A tyrosine on a strand of the tryptophan synthase alpha chain offers both an aromatic ring and a hydrogen-bonding hydroxyl, and the starting nanobody meets it with a histidine from its CDR3 loop. Every structure here comes from a model, and every effect on binding is predicted from those structures, not measured.

The target: MNRISQAFSRGKAFIPYITCGDPSLEVTEQLVYAMADAGADLIELGIPFSDPTAEGSVIQAASKRALDNGTTTDNIFKMVKKVRKNLGIPLIFMTYANVVFSYGTERFIKRAAELDMDGLILPDVPFEEKEDFAGMCRKYGLDLISMIAPTSEERISMIAEEAGGFIYCVSSLGVTGVRSNITTDIGHMISLVKKSRNIPCAVGFGISTPEQAAEMSRQCDGVIVGSAIVKLCGEYGKNCVPYIAEYVKKMKEAVQGIL

The starting nanobody: EVKLVESGGGLVQPGGSLRLSCAASGSIFIFEEMGWYRQTPGKQRDLVADIDIGGDTDYGDSVKGRFTISRDNTKNTVYLQMNSLKPEDTAVYYCYGLLFHILEYWGQGTQVTVSS

Predicted structure:
């Protein structure tokens, strides 16, 4: 069982996201240790990219803070090397195809594997275009994480059969645009994935509170939280570590059923 | 492919009200966050309000207590009720949506002008 699969083997996983270098790589390193200690089962590490035409959003603000403080892909790699001396939980990068391409696709993936990263998420790369990255990930033993939304059973089966690590699940509007329960739609999609393949499924939207995490976790193998944690990084800056650790602790307790 | 289309902008007198709406099309995904930013010439876009899929909100300091954001997840639509409008609220208002933590979508903007 690889490390990603092990993260889901002892109950419902909690998976936080942070932007590397926000507010600094020193704080990011401390956050990784603190979140793991607080109960995180797998951590998504965002590699920042700034589009000069995009401004003002929580995610762009985090990326801008990181880039303004000198964060580069290479100094993120140095931080990961240091982290891996002390920590063995699964780590995955989340970033844009252009970041990987600009670094050199094989060079990026080879380096990530040498640093003992477990996976890569490229949310801007659709299933039909993933092979440029998937082949390199397989070559170096990195899981390219698949993203899936409610769709035909045949398409879900195709995606599930090629997936590695876990599947990142998202919700959708119904055919008529009317729906009664987002968690019911996700549960149905996950059942279709499991019909095709027994792979962990995690949900990465609509979850910011322990109550929301507990509700969604009944329908999935884990929950992923990004924006709520990034907002805390922006709000508390260099002082964010204890606030984020407490948040992660409460969220992990909720998915375990302690809330 | 994904489009955000704003409506409801226009000219209004100081103290008046407007309701903006923004509908997403071309996406089968429900946005994690939706919101509104505004921009005056020569300045960066400033947060007006955002709301996540669960209903948690955040507001810019200058609009707290006057503006209310809401969303309809069944229509993937976000609304901004703007009350007690002031001349300094004059700006282009942009709709914003977030998917998968890092994929951002923006509307083309709608003009709001507050003047007598």
């Amino acid at each position: 069982m690889n490390r990603i699969s092990q993260a889901f083997s002892r109950g419902k996983a909690f998976i936080p996201y942070i932007t590397c270098g926000d507010p600094s790589l020193e704080v990011t390193e401390q956050l990784v240790y603190a979140m793991a200690d607080a109960g995180a089962d797998l951590i998504e590490l965002g590699i920042p990219f700034s589009d000069p035409t995009a401004e003002g959003s929580v995610i762009q603000a985090a990326s801008k803070r990181a880039l303004d403080n000198g964060t580069t892909t290479d100094n993120i790699f140095k931080m990961v090397k240091k982290v891996r001396k002390n920590l063995g939980i699964p780590l995955i990068f989340m970033t844009y195809a252009n970041v990987v391409f600009s670094y050199g696709t094989e060079r990026f993936i080879k380096r990530a594997a040498e640093l003992d990263m477990d996976g890569l998420i490229l949310p801007d790369v659709p299933f039909e275009e993933k092979e440029d990255f998937a082949g390199m990930c397989r070559k170096y033993g990195l899981d390219l994480i698949s993203m899936i939304a409610p769709t035909s059973e045949e398409r879900i089966s195709m995606i599930a059969e090629e997936a590695g690590g876990f599947i990142y699940c998202v919700s959708s509007l119904g055919v008529t645009g009317v729906r009664s329960n987002i968690t019911t739609d996700i549960g149905h999609m996950i059942s279709l994935v499991k019909k095709s393949r027994n792979i962990p499924c995690a949900v990465g939207f609509g979850i910011s509170t322990p109550e929301q995490a507990a509700e969604m976790s009944r329908q999935c193998d884990g929950v992923i939280v990004g924006s709520a944690i990034v907002k805390l990084c922006g709000e508390y800056g260099k002082n964010c570590v204890p606030y984020i650790a407490e948040y992660v602790k409460k969220m992990k307790e909720a998915v375990q059923g302690i809330l | 492919e994904v489009k955000l289309v704003e409506s409801g902008g226009g000219l209004v007198q100081p103290g008046g009200s407007l309701r903006l709406s923004c509908a997403a099309s071309g996406s089968i995904f429900i946005f994690e966050e939706m919101g509104w930013y505004r921009q005056t010439p020569g300045k960066q876009r400033d947060l007006v309000a955002d709301i996540d899929i669960g209903g948690d909100t955040d507001y810019g300091d200058s609009v707290k207590g006057r503006f209310t954001i809401s969303r309809d997840n069944t229509k993937n639509t976000v609304y901004l009720q703007m009350n007690s409008l002031k001349p300094e609220d004059t700006a282009v208002y942009y709709c914003y949506g977030l998917l998968f933590h890092i994929l951002e979508y923006w509307g083309q903007g709608t003009q709001v002008t507050v003047s007598s």

Residues are numbered sequentially along each chain, without an antibody scheme. Replacements are always in the nanobody, and the partners they touch belong to the target.

What does D52N do in CDR2, where the aspartate only grazes target S208? The variant is expected to be a stronger binder and becomes the working design. The asparagine brushes G206, while binder I30 gains S171 and binder E33 loses its salt bridge to K231. Removing a charge beside this uncharged loop may help, though the contacts hardly explain the gain.

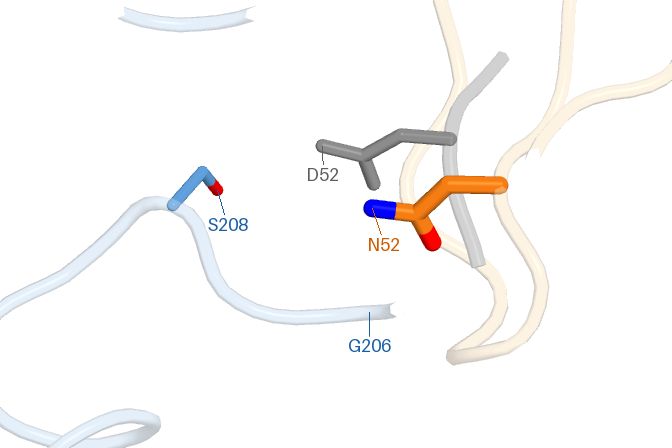
D52N near target G206 and S208, with the old side chain gray, the new one orange and target residues blue. Throughout, dashed lines are the polar contacts of just the one model drawn; the text goes by what most predictions agree on, which may be fewer bonds.

What about N52E+F100V+I102K+E104W? N52 brushes G206, and in CDR3, F100 rests on P123, M147 and V170, I102 fills a pocket of Y17, I59, M94, T95, Y96 and P123, and E104 hydrogen-bonds to S57 and Q60. A far weaker binder is expected. No reliable pose emerges, so the new contacts are unknown, but a charged lysine in that largely nonpolar pocket is a plausible culprit.

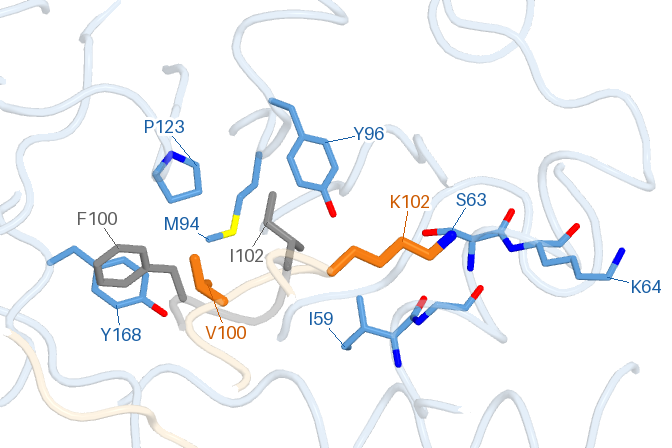
I102K and F100V, laid onto the earlier design's pose, near target I59, M94, Y96 and P123.

How does I53A fare, trimming a CDR2 side chain that lies against target I182 and F205? It is expected to be a stronger binder and is carried forward. Alanine keeps only F205, and binder E33 regains its salt bridge to K231. The smaller residue may let the loop settle more comfortably.

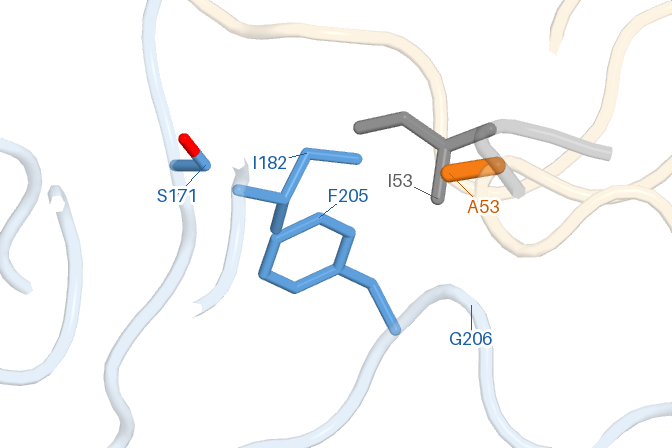
I53A beside target I182 and F205.

Where does I30T+E32G+D56E+L103F lead? In CDR1, I30 touches S171 and S172 and E32 leans on F205; D56 hydrogen-bonds to S208, and L103 covers target Y96, P123 and D124. This step is expected to give a much weaker binder. The model cannot place it with confidence, so lost CDR1 packing is only a guess at the cause.

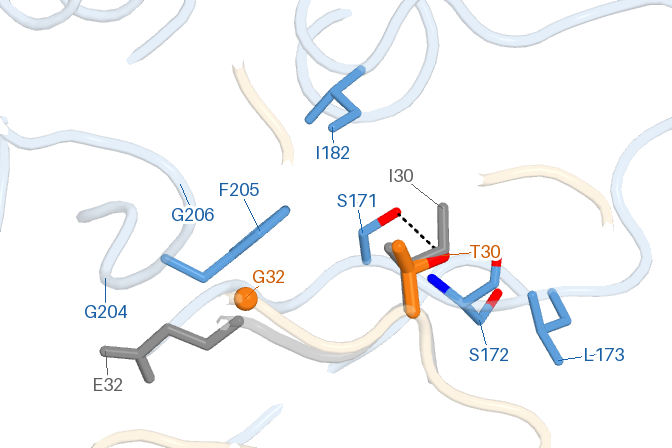
I30T and E32G near target S171, S172 and F205.

What follows from D50V+G55W+D56L+L103Y? D50 forms a salt bridge with K231, G55 skims Q212, D56 bonds to S208, and L103 lies over P123 and its neighbors. The prediction is a far weaker binder. Y103 adds a hydrogen bond to the D124 backbone, but W55 still only skims Q212, V50 scarcely reaches K231 and L56 rests on T209. Trading two polar links for hydrocarbon probably costs more than the tyrosine returns.

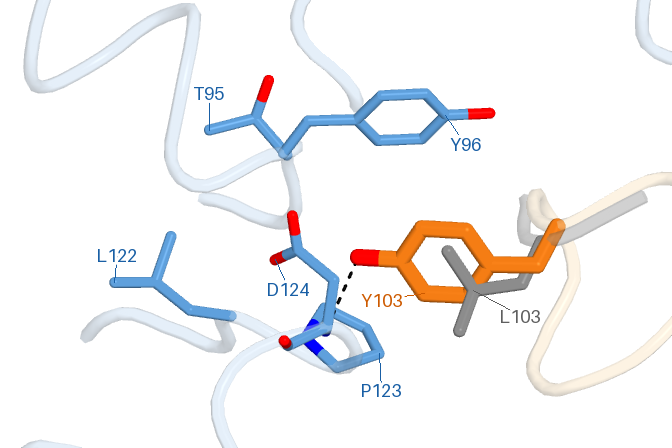
L103Y against target Y96, P123 and D124.

And F29Q+I30H+N52A+I102V? F29 sits on A149 and V170, I30 on S171 and S172, and I102 in its pocket, while N52 now touches G206 and hydrogen-bonds to S208. A weaker binder is expected. H30 stays in contact, but Q29 and A52 have no lasting partners, and the shorter V102 loses T95 and P123. Any of these losses could contribute.

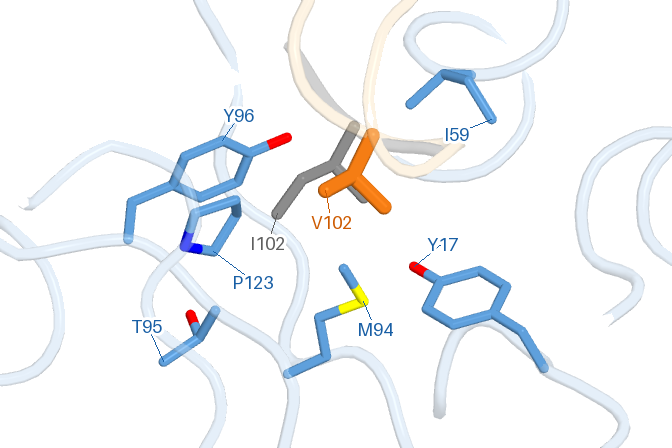
I102V among target Y17, M94, Y96 and P123.

Does I28E matter, given that this CDR1 position holds L173 through a backbone hydrogen bond? The variant is expected to bind about as well, and the working design stays. Glutamate loses that bond and only grazes A149, R155 and S172, suggesting that this side chain contributes little.

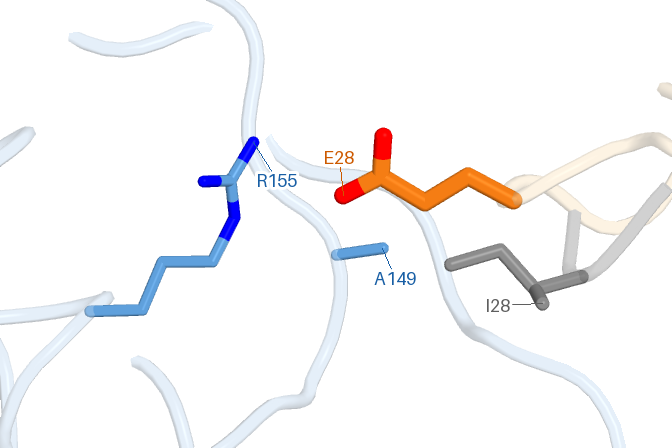
I28E near target A149 and R155.

What happens with D50Y+L98S+L103F+E104Y? D50 pairs with K231, L98 touches I59, L103 covers target Y96, P123 and D124, and E104 bonds to S57 and lies against Q60. The result is expected to be a much weaker binder. F103 keeps the same partners and Y50 hydrogen-bonds to K231, but the salt bridge is gone, S98 disengages and Y104 loses S57. Aromatic rings seem poor substitutes for these acids, though no replacement is isolated.

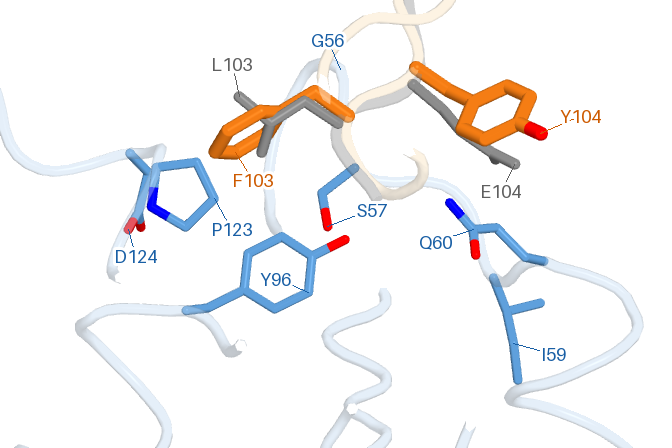
L103F and E104Y near target S57, Q60, Y96 and P123.

What does D56T make of the CDR2 hydrogen bond to S208? Predicted binding is essentially unchanged, so it is not kept. Threonine bonds to both S208 and Q212, a reminder that an extra hydrogen bond need not pay, perhaps because it displaces one to water.

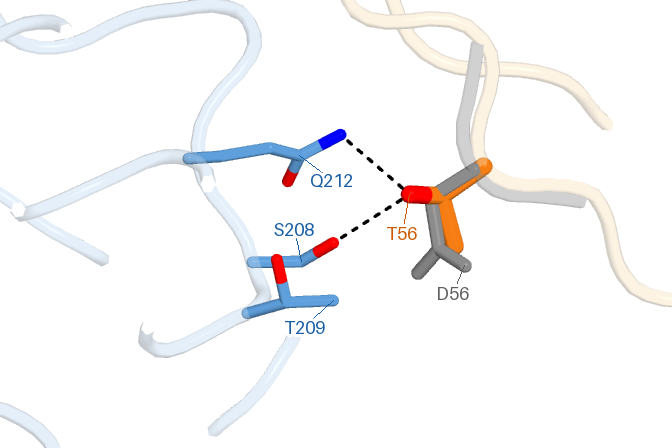
D56T beside target S208, T209 and Q212.

What comes of F29Y, adding a hydroxyl to the ring that rests on A149 and V170? The variant is expected to be neither stronger nor weaker, and is set aside. Tyrosine has the same partners, so the ring appears to do the work.

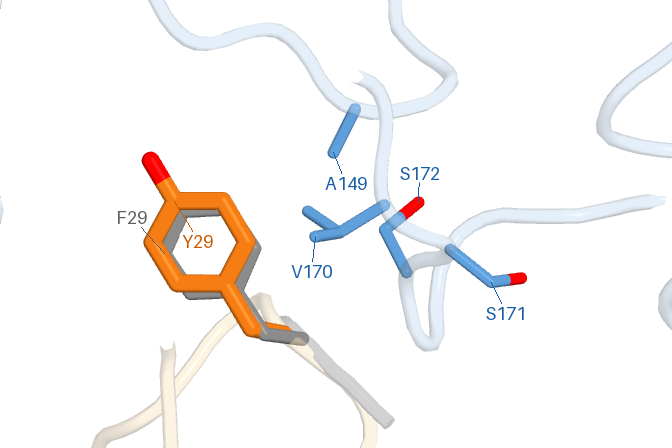
F29Y against target A149 and V170.

How does I28E+F29Y+F31I+D56T compare, joining those three replacements with one at F31, which has no regular partner? Again no real change in binding is expected, and the working design stands. E28 keeps the backbone bond to L173, Y29 and T56 behave as they did alone, and I31 just reaches F205. Binder D58 gains a salt bridge to K231 as binder E33 loses one, which may even out.

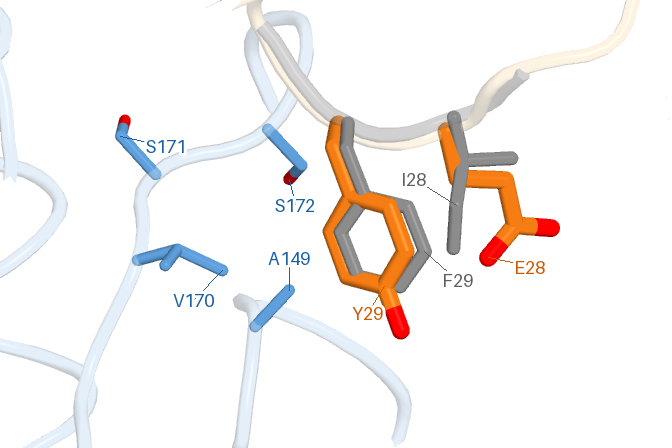
F29Y and I28E near target A149, V170 and S172.

What about I28E+D56T+T57I+Y96E? I28 bonds to L173 and D56 to S208, while the binder's T57 and Y96 make no consistent contact. This one is expected to be a stronger binder, and all four replacements enter the working design. E28 skims S171 to L173, and T56 bonds to S208 and Q212. Since those two were neutral alone, I57 or E96 may matter, but neither holds the target and the contacts leave the gain unexplained.

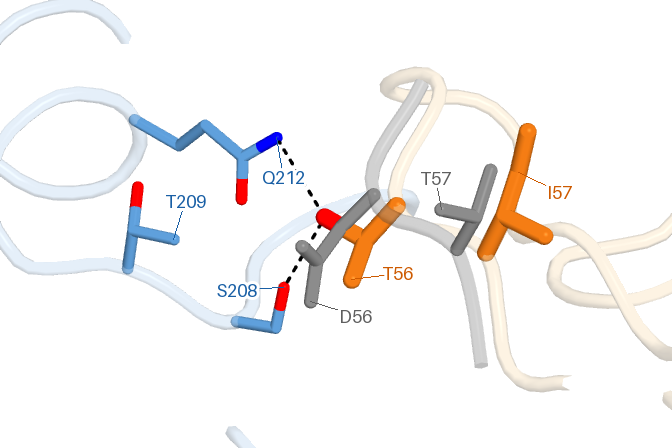
D56T and T57I near target S208, T209 and Q212.

How does E28P+G54N+L98N+I102V turn out? E28 skims S171 to L173, the G54 backbone bonds to Q212, L98 brushes I59 and S227, and I102 occupies its pocket. A far weaker binder is expected. P28 and N98 touch only lightly, and N54 bonds to G206 and Q212, but binder N52 loses its bond to S208 and V102 loses I59 and T95. A disturbed CDR2 and an underfilled pocket are both plausible causes.

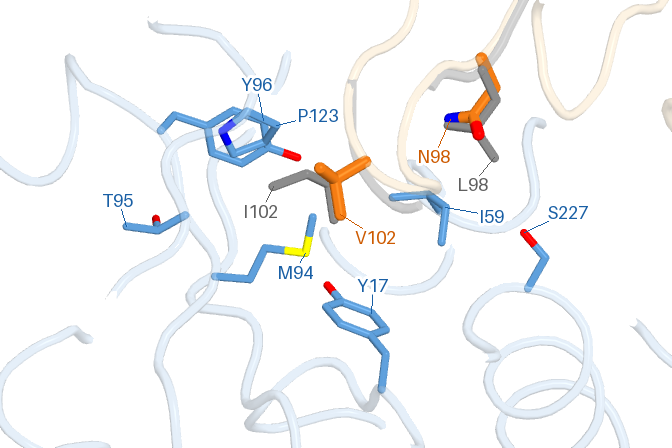
I102V and L98N near target Y17, I59, M94 and Y96.

What of E28I+N52D+T56D+I102M, which restores three starting residues and alters the pocket residue? Beforehand, E28 brushes L173, N52 and T56 both bond to S208, and T56 also bonds to Q212. The variant is expected to be a much weaker binder. I28 regains its backbone bond and D52 keeps S208, but D56 loses both bonds and M102 loses I59. Undoing the favorable D52N probably contributes, and flexible methionine may fit less snugly.

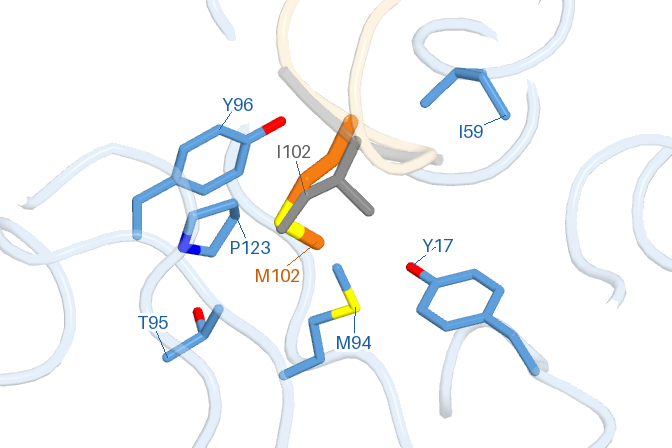
I102M among target Y17, I59, M94 and Y96.

Where does E32D+T56A+F100Y+I102F land? E32 leans on F205, T56 bonds to S208 and Q212, F100 touches P123, M147, Y168 and V170, and I102 anchors its backbone to target Y96. It is expected to be a weaker binder. D32 keeps F205, but A56 forms neither bond, Y100 loses Y168, and F102 loses I59 and the backbone bond. The larger CDR3 residues may fit poorly, though the blame cannot be divided.

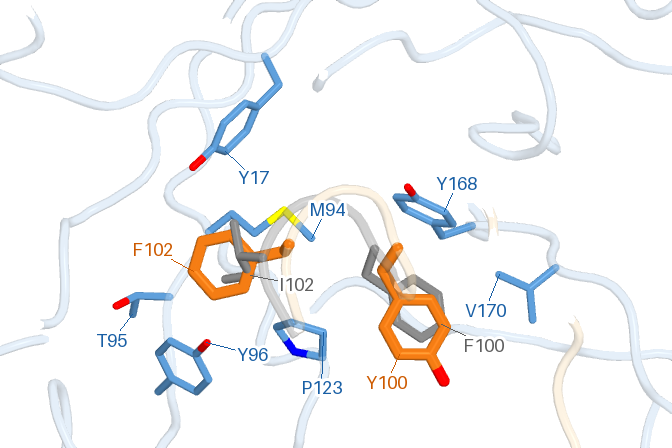
I102F and F100Y near target Y96, P123, Y168 and V170.

What does H101N do, where the CDR3 histidine hydrogen-bonds to the target's strand tyrosine, Y168, and lies against Y17, M94 and G226? The prediction is a weaker binder. Asparagine keeps Y168 and Y17 but loses M94 and G226, so the ring's bulk apparently matters in its own right.

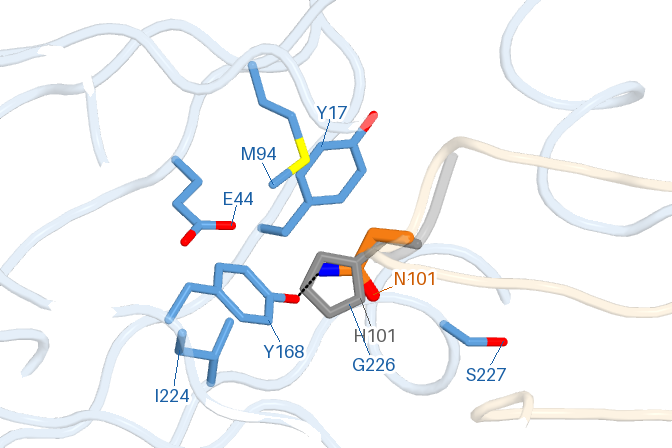
H101N among target Y17, M94, Y168 and G226.

The best design carries I28E+D52N+I53A+D56T+T57I+Y96E and is expected to be a far stronger binder than the start, with a confidently modelled interface.

Its sequence: EVKLVESGGGLVQPGGSLRLSCAASGSEFIFEEMGWYRQTPGKQRDLVADINAGGTIDYGDSVKGRFTISRDNTKNTVYLQMNSLKPEDTAVYYCEGLLFHILEYWGQGTQVTVSS

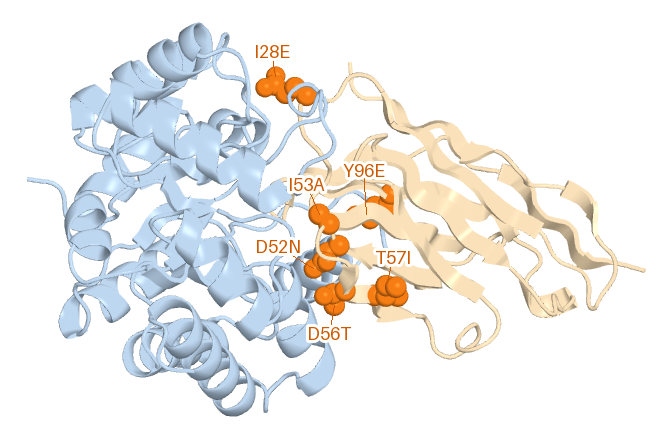
The final complex, with the target pale blue, the binder pale orange and side chains that differ from the start as orange spheres.

The predictions favor a CDR3 that fills the pocket around target Y17, M94, Y96 and Y168, with phenylalanine at binder position 100, histidine at 101 and isoleucine at 102. Every variant that changed these fared worse, though only H101N was tested alone. In CDR1 they favor an aromatic ring at 29 against A149 and V170, while 28 tolerates isoleucine or glutamate. CDR2 does best with asparagine at 52, a small residue at 53 beside F205, and a hydrogen-bonding side chain at 56 for S208. The best design also keeps acids at 33 and 50 for K231 and at 104 for S57. On evidence mostly from combined replacements, the things to avoid are charge or altered shape at 102, a negative charge at 52, and nonpolar or aromatic residues in place of the acids at 50 and 104.